The target is a Rho termination factor-like N-terminal domain-containing protein, and the sequence shown may be just one domain of it. The site lies toward its C-terminal end, where a loop runs into a helical surface bearing both hydrophobic and acidic side chains.

Target sequence: MRLIKDNVERVADGEQADKLKALGFQEIGSTATETVGSEDKSPDKMSVAELKSLAKKKGIEGAGSLTKAELLAVLKDVTMDD

The binder is an antibody Fv, starting from: VH: EVQLVQSGPELKKPGASVKVSCKASGYTFTDNIINWVRQAPGQGLEWMGWIYTGTGKTTYADDFKGRFVFSLDTSVSTAYLQISSLKAEDTAVYYCERFGLRLNWGQGTLVTVSS VL: DIQVTQSPSSLSASVGDRVTITCITSTDEPPFLNWYQQKPGKVPKLLISGAKRLQPGVPSRFSGSGSGTDFTLTISSLQPEDVATYYCLQMRDGLYTFGQGTKVEIK

Folding the sequences together gives this model.
């Protein structure tokens, strides 16, 4: 399978692929892994679009109107809340 | 506990300058946003702008572009508001506030500008 | 620029009344919108973040609703300690605008 993180691609299978996924690599060309992969990234590494999507998933209304710095701030507060 | 502790009240004459401090504690100061908010006596809240504590990048509301300058000293987890060429209409309480889902306000700093 | 119209400017109601305060924003895309309470001589206190998220320790009689351009703060049963000025704050693309405030009093 092909895996990507921060514009770096790796080709791996089995246990090696599992190790790369644990390091934040995401599978390319698989809808199942791609739909979950954004939750494996650190918020600092996410695009604005990914951050907006995560904030909406966390129930933050109006997240589409926030800048990247604001999105990072509210997402930090979500993880600090229990 | 997150706290924002502001400097004490200031009495100034027109034309002078003032620097209000806002010392943060209880959280990681960098990679956050500090808002500045003004409230003139008997008036509503006015958003002045914010500073990103990770880079020092600022955004000012239109009415506050000019004599109002935000700055940081990250070594002491402190944000500053400097107002130059003070006018009587600058008399107000100035608040700092941490942006987030659980906002924290400083206690406010009264700046009085009087002849 | 971006405008927020908060209404009413003041209201007076009896203890136990249901009261509503409205903010209308100037664009069709929903902003990130907060509600604040400021009691006389005190610093503002966040009641609701992101239109609907009630802050810890805020009584459940406070609620926020709305989307798009119409946002409402509701106090389901007004109490004497709710005497304050209430503000909305619209946050959009890094630019923020307070409503003009609503002074709430008890008859």
């Amino acid at each position: 399978m092909r895996l990507i993180k921060d514009n770096v691609e790796r080709v791996a299978d089995g246990e090696q692929a599992d190790k790369l996924k644990a390091l934040g690599f995401q599978e390319i060309g698989s809808t199942a892994t791609e739909t979950v992969g954004s939750e494996d990234k650190s918020p600092d590494k996410m695009s604005v679009a990914e951050l907006k999507s995560l904030a909406k998933k966390k129930g933050i209304e109006g997240a589409g109107s926030l800048t990247k710095a604001e999105l990072l701030a509210v997402l930090k507060d979500v993880t600090m809340d229990d | 506990e997150v706290q924002l502790v502001q400097s004490g009240p200031e009495l100034k004459k027109p034309g002078a300058s003032v620097k209000v401090s806002c010392k943060a504690s209880g959280y990681t100061f960098t990679d956050n946003i500090i808002n500045w908010v003004r409230q003139a006596p008997g008036q509503g809240l006015e958003w002045m702008g914010w500073i990103y504590t990770g880079t020092g990048k600022t955004t000012y509301a239109d009415d506050f572009k000019g004599r109002f300058v935000f700055s940081l000293d990250t070594s002491v987890s402190t944000a500053y508001l400097q107002i130059s060429s003070l006018k009587a209409e600058d008399t107000a309480v100035y608040y700092c506030e941490r942006f987030g889902l659980r906002l924290n306000w400083g206690q406010g700093t009264l700046v009085t500008v009087s002849s | 620029d971006i405008q927020v119209t908060q209404s009413p400017s003041s209201l007076s109601a009896s203890v136990g009344d249901r009261v509503t305060i409205t903010c209308i924003t100037s664009t069709d895309e929903p902003p990130f919108l907060n509600w604040y309470q400021q009691k006389p001589g005190k610093v503002p206190k966040l009641l609701i973040s992101g239109a609907k998220r009630l802050q810890p320790g805020v009584p459940s009689r406070f609620s926020g609703s709305g989307s798009g351009t119409d946002f409402t703060l509701t106090i389901s049963s007004l109490q004497p300690e709710d005497v304050a000025t209430y503000y909305c704050l619209q946050m959009r693309d890094g630019l923020y605008t307070f409503g003009q405030g609503t002074k709430v009093e008890i008859k």

Numbering is sequential along each chain, not by an antibody scheme. Nothing here has been measured: all structures and outcomes are a model's predictions. Each mutant is made from, and compared with, the best design so far, called the incumbent.

## Mutant 1: CDR-L3

What does light-chain M91I do to the starting design?

Prediction: It ranks better and becomes the incumbent. M91 only grazes target S65, whereas I91 also brushes target L66 and E70. The stiffer, branched side chain may fit better beside the target's loop, though these contacts are light.

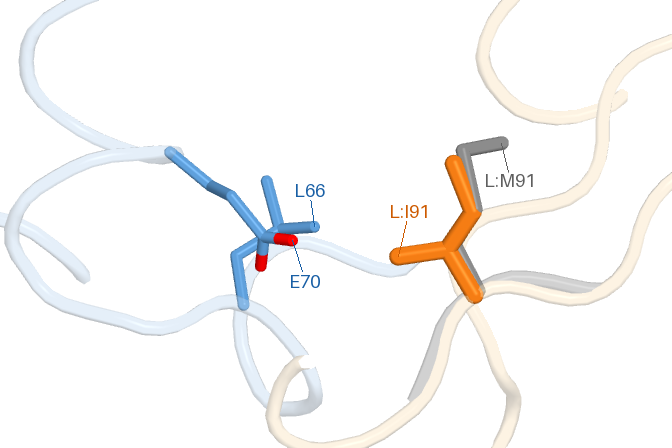
Light-chain M91I beside target L66 and E70, with the old side chain gray, the new one orange and target residues blue, as in all close-ups. In every panel, a dashed line is a polar contact in that particular model; the description keeps to bonds found in a majority of the models.

## Mutant 2: CDR-L3

How does light-chain Y96L fare?

Prediction: It ranks far worse and is dropped. Y96 lies against target E70 and hydrogen-bonds to it, but with leucine the model cannot place the binder reliably. Leucine offers neither a broad ring nor a donor for the carboxylate, and either absence could matter.

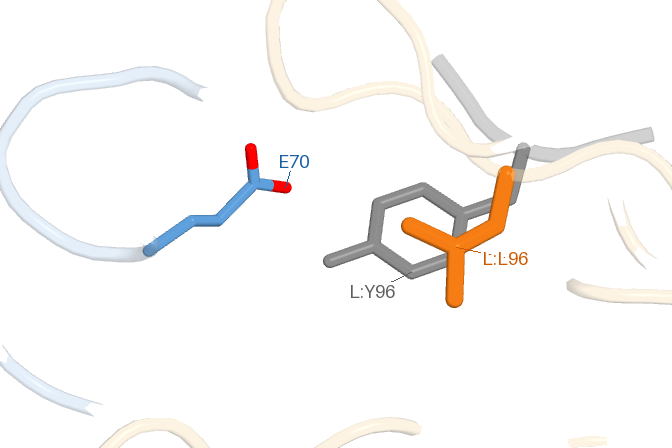
Light-chain Y96L near target E70, overlaid on the incumbent's pose.

## Mutant 3: CDR-H3, L2 and L3

What follows from heavy-chain L103T with light-chain A51T and D93N?

Prediction: A predicted gain, and all three swaps carry forward. Light-chain T51 rests against target E61, which alanine only skimmed. Nearby, light-chain K52 gains a salt bridge to E61, and light-chain R53 a hydrogen bond to the backbone of target K58. Light-chain N93 keeps the backbone bond to target S65 while shedding a negative charge, which may suit an acidic site. Heavy-chain position 103 has no lasting target contact either way. No single swap can take the credit.

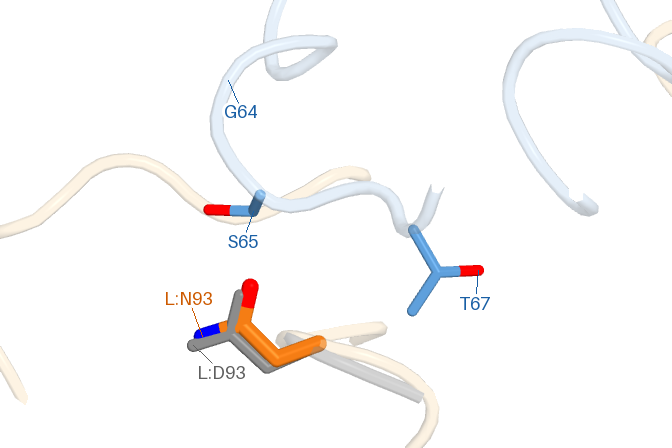
Light-chain D93N with target G64, S65 and T67.

## Mutant 4: CDR-H3 and L3

How does heavy-chain L101V combine with light-chain N93G and Y96R?

Prediction: The mutant is predicted to bind worse and is set aside. Heavy-chain V101 still meets target V74 and D77, but loses leucine's reach to I60 and V78 and its backbone bond to D77. Light-chain R96 trades tyrosine's packing and hydrogen bond for a salt bridge with target E70. Light-chain G93 retains the backbone bond to S65, while light-chain R53 lets go of K58. Reduced packing plausibly outweighs the new charge pair.

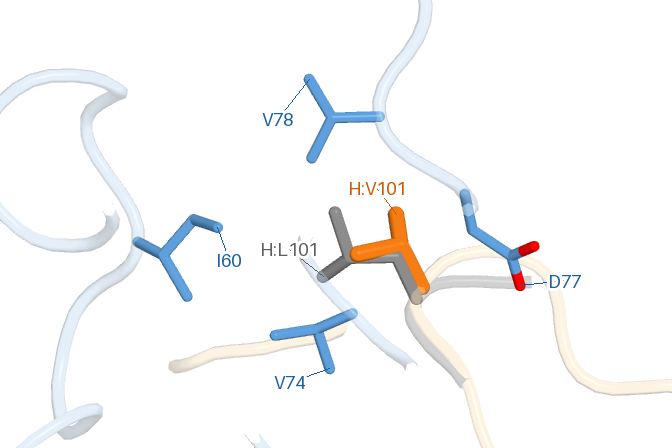
Heavy-chain L101V with target I60, V74, D77 and V78.

## Mutant 5: CDR-L3

What is the effect of light-chain R92L?

Prediction: It ranks about the same, so the incumbent stays. Arginine and leucine alike only brush target S65, which suggests that the charge here contributes little.

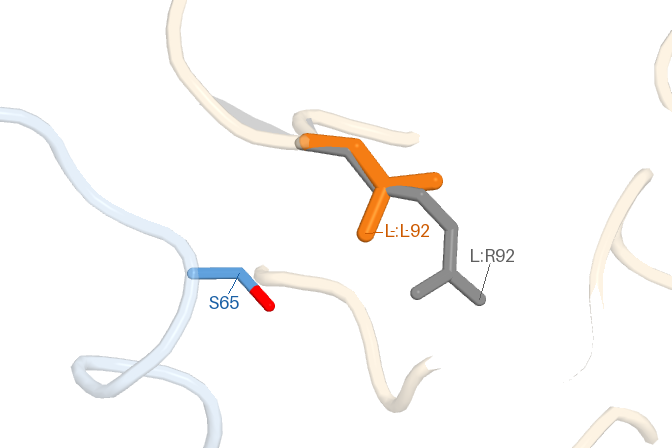
Light-chain R92L beside target S65.

## Mutant 6: CDR-H2 and L1

What happens with heavy-chain T53P and G54K plus light-chain E29G?

Prediction: The set is predicted to be advantageous and gives the new incumbent. Heavy-chain K54 just reaches target D44, while position 53 stays out of steady contact. Light-chain G29 gives up glutamate's faint touch on target G64 and S65. Elsewhere, heavy-chain D31 exchanges its backbone bond to target K76 for packing and a salt bridge, and heavy-chain I33 comes away from target A69 and E70. A more positive binder may suit this acidic surface, and proline may stiffen CDR-H2, but the contributions cannot be separated.

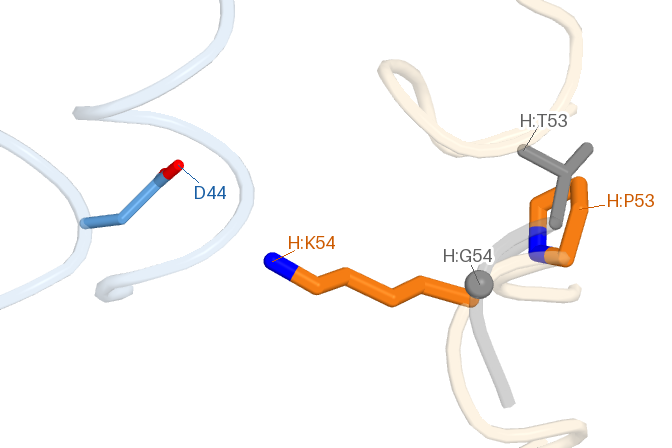
Heavy-chain G54K and T53P with target D44.

## Mutant 7: CDR-H3 and L3

Where do heavy-chain F99M and L101A with light-chain R92F rank?

Prediction: Far worse, with no dependable pose, and none is kept. In the incumbent, heavy-chain F99 covers target E70, A73 and V74, and L101 covers target V74, D77 and V78. Flexible methionine and tiny alanine probably leave this helical face poorly filled. Light-chain R92 has only a glancing contact with S65 to lose.

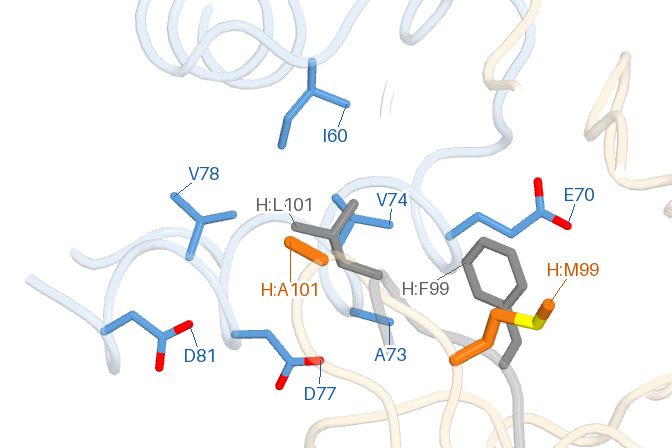
Heavy-chain L101A and F99M with target I60, E70, A73, V74, D77, V78 and D81.

## Mutant 8: CDR-L2 and L3

What comes of light-chain T51A, K52S and N93D?

Prediction: The swaps are predicted to be tolerated, without displacing the incumbent. Light-chain S52 hydrogen-bonds to target E61 in place of lysine's packing and salt bridge. Position 51 only grazes E61 with either side chain here, and D93 keeps the backbone bond to target S65. Two swaps from mutant 3 are undone at no evident net cost, so neither T51 nor N93 looks essential.

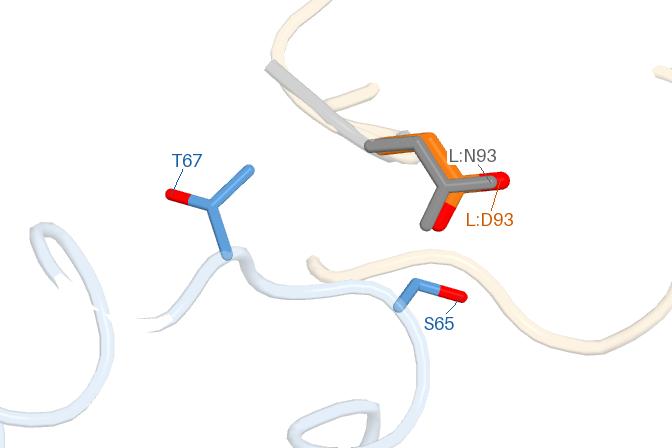
Light-chain N93D with target S65 and T67.

## Mutant 9: CDR-L3

What does light-chain R92F do alone?

Prediction: The ranking is essentially unchanged, and R92 stays. Phenylalanine sits more fully against target S65, but a small polar residue presumably offers a ring little to gain. The result points to the heavy-chain swaps as the likely cause of mutant 7's predicted loss.

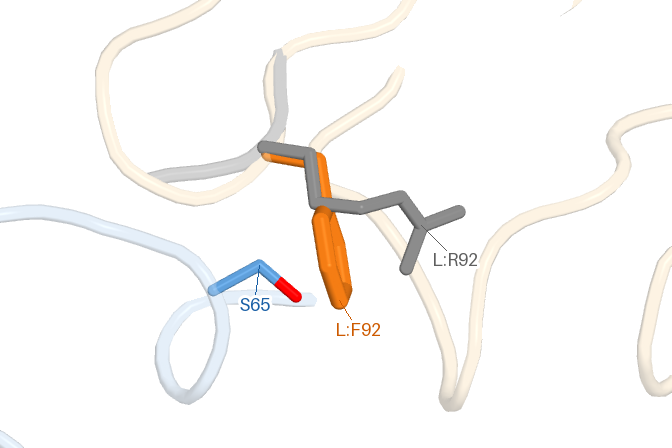
Light-chain R92F beside target S65.

## Mutant 10: CDR-L2

How does the design respond to light-chain G50A?

Prediction: It ranks level with the incumbent and is not adopted. Alanine adds a faint contact with target I60 to the one with E61, while light-chain R53 loses its bond to the K58 backbone. There seems to be room for a methyl group, and that bond appears dispensable.

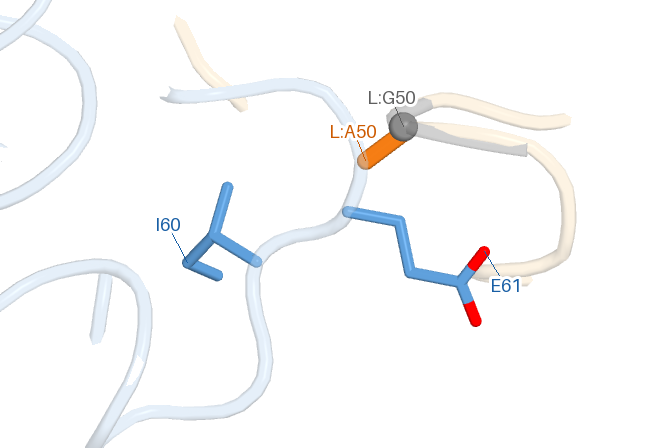
Light-chain G50A with target I60 and E61.

## Mutant 11: CDR-H2, H3 and L3

What results from heavy-chain Y52V and R102K with light-chain Y96Q?

Prediction: A large predicted loss, so the incumbent holds. The pose shifts, and each position gives something up. Heavy-chain V52 hardly reaches target A69, on which tyrosine rested. Heavy-chain K102 keeps the backbone bond to target D77 but loses arginine's packing and salt bridge with D81, despite having the same charge. Light-chain Q96 merely skims target E70, so polarity alone does not seem to replace tyrosine. Any of these could contribute.

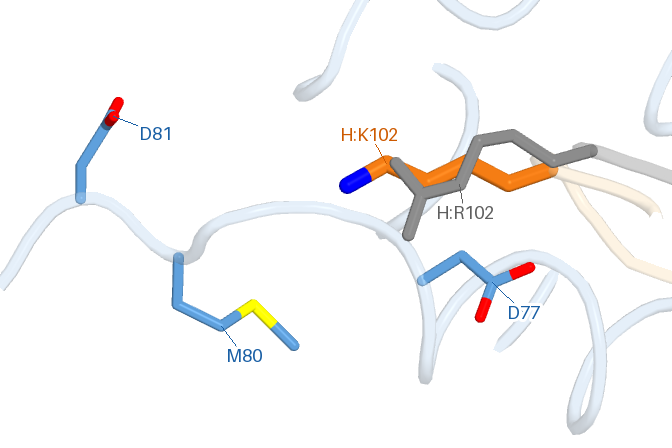
Heavy-chain R102K with target D77, M80 and D81.

## Mutant 12: CDR-H2, H3 and L3

How do heavy-chain K54R and R102Y fare with light-chain I91R?

Prediction: They are predicted to be highly damaging and are discarded. No reliable pose emerges, so only the old contacts offer clues. Tyrosine cannot reproduce heavy-chain R102's salt bridge with target D81. Light-chain I91 by now nestles against target L66, a hydrophobic neighbor likely to suit arginine poorly. Heavy-chain K54R conserves charge at a marginal contact with D44 and seems the least likely cause.

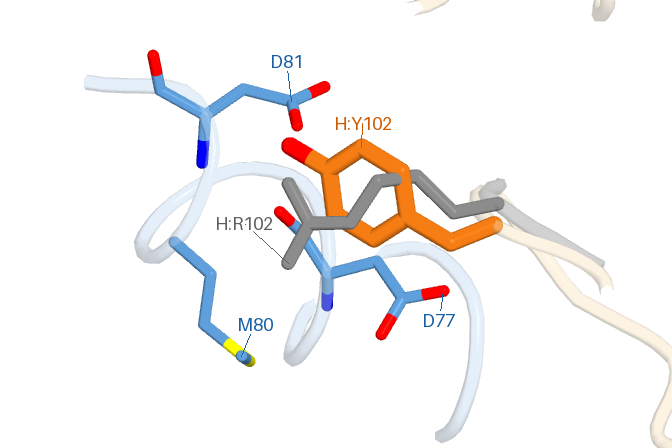
Heavy-chain R102Y near target D77, M80 and D81, overlaid on the incumbent's pose.

## Mutant 13: CDR-H3, L1 and L3

What about heavy-chain G100H with light-chain F32I and Y96L?

Prediction: This mutant ranks far worse, has no trustworthy pose and goes no further. Heavy-chain G100 lies close to target A73, V74 and D77, where histidine may be crowded. Light-chain F32I removes a ring from target I60, G62 and L66. Yet Y96L, which removes the partner of target E70, caused a large predicted loss alone, so this result cannot settle the other two swaps.

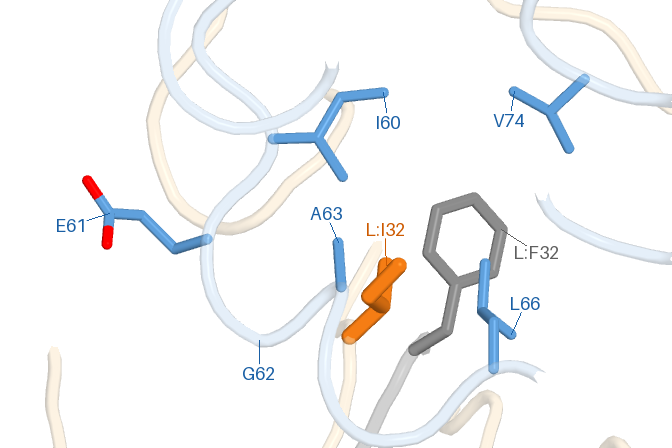
Light-chain F32I with target I60, E61, G62, A63, L66 and V74.

## Mutant 14: CDR-L1

What does light-chain F32I do by itself?

Prediction: It is predicted to bind far worse, and F32 stays. Isoleucine still meets target G62 and L66 but no longer packs against I60. Light-chain I32 and I91 gain backbone hydrogen bonds to target S65, while light-chain P30 loses its own and R53 releases target K58. The flat ring apparently spans this loop in a way that a shorter, branched side chain cannot, and the new bonds do not compensate.

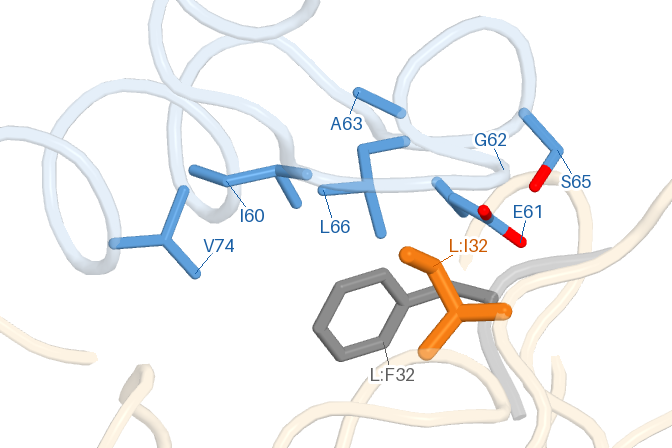
Light-chain F32I with target I60, E61, G62, A63, S65, L66 and V74.

## Mutant 15: CDR-H1 and H3

What is the outcome of heavy-chain D31G, F99T and L101Y?

Prediction: The combination ranks far below the incumbent and is rejected, with no convincing placement on the target. Glycine cannot make heavy-chain D31's salt bridge to target K76. Threonine is probably too small to cover A73 and V74 as F99 does, and tyrosine may be too bulky for L101's place by V74 and V78. Their individual shares are unknown.

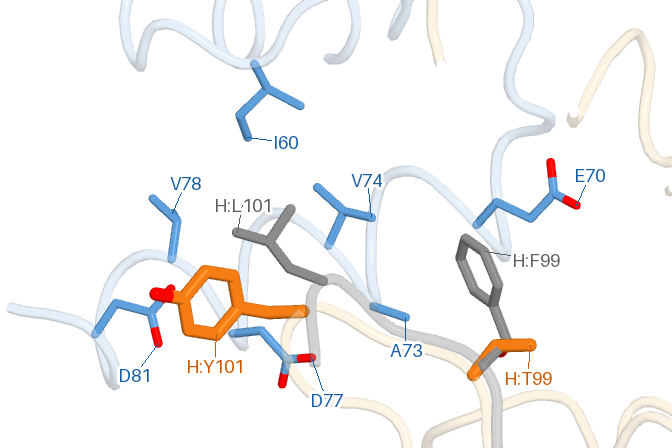
Heavy-chain L101Y and F99T near target I60, E70, A73, V74, D77, V78 and D81, overlaid on the incumbent's pose.

## Mutant 16: CDR-H1, H2 and L1

How do heavy-chain D31Y and Y52L perform with light-chain P31L?

Prediction: They rank worse and are not kept. Heavy-chain Y31 lies against target K76 without a salt bridge, and L52 still packs against target A69. Light-chain position 31 only brushes target G62 and S65 either way, but its neighbors adjust: P30 settles on target G64, and its backbone bond to S65 gives way to bonds from light-chain F32 and I91. The missing charge pair or the rearranged loop could explain the predicted loss.

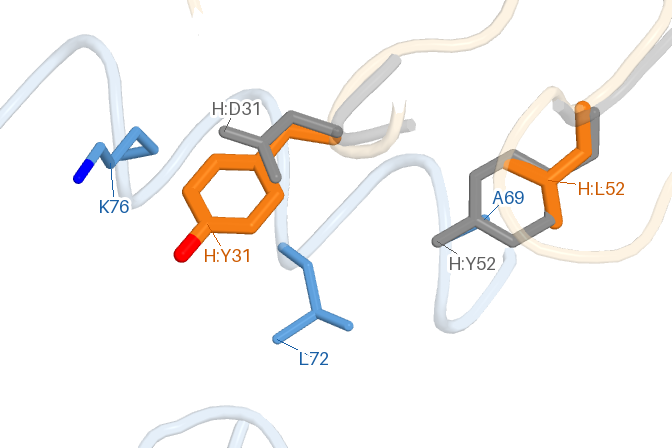
Heavy-chain D31Y and Y52L with target A69, L72 and K76.

## What the target wants

The best design overall is mutant 6, carrying heavy-chain T53P, G54K and L103T and light-chain E29G, A51T, M91I and D93N. It ranks far better than the start, and its predicted interface is moderately confident.

Final sequence: VH: EVQLVQSGPELKKPGASVKVSCKASGYTFTDNIINWVRQAPGQGLEWMGWIYPKTGKTTYADDFKGRFVFSLDTSVSTAYLQISSLKAEDTAVYYCERFGLRTNWGQGTLVTVSS VL: DIQVTQSPSSLSASVGDRVTITCITSTDGPPFLNWYQQKPGKVPKLLISGTKRLQPGVPSRFSGSGSGTDFTLTISSLQPEDVATYYCLQIRNGLYTFGQGTKVEIK

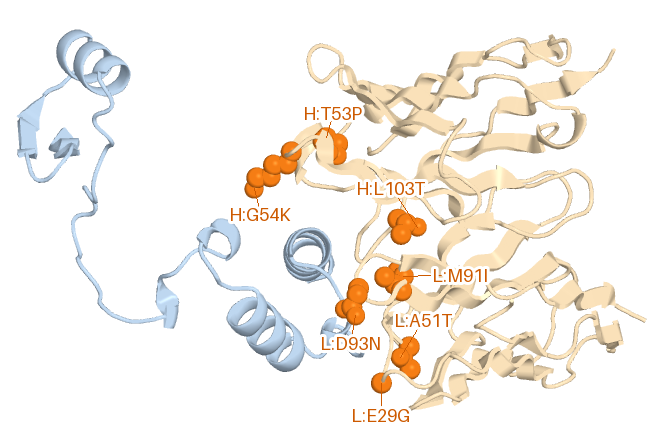
The final complex, with the target pale blue, the binder pale orange and side chains that differ from the start as orange spheres.

The predictions most clearly favor three light-chain residues, each tested by a single swap: aromatic F32 across target I60, G62 and L66; Y96, with its ring and hydroxyl, at target E70; and branched, hydrophobic I91 beside target L66.

On the heavy chain, they favor F99 and L101 covering the helix around target A73, V74 and V78, R102 pairing with target D81, D31 pairing with target K76, and Y52 against target A69. This evidence comes only from combined swaps. Heavy-chain R98 also bridges to target D77 but is never varied.

Light-chain positions 50, 51, 52, 92 and 93 appear more forgiving, with 93 holding target S65 through its backbone. The predictions argue against replacing the central aromatics with aliphatic side chains, resizing the hydrophobic residues of CDR-H3, or giving up the charge pairs with target K76 and D81.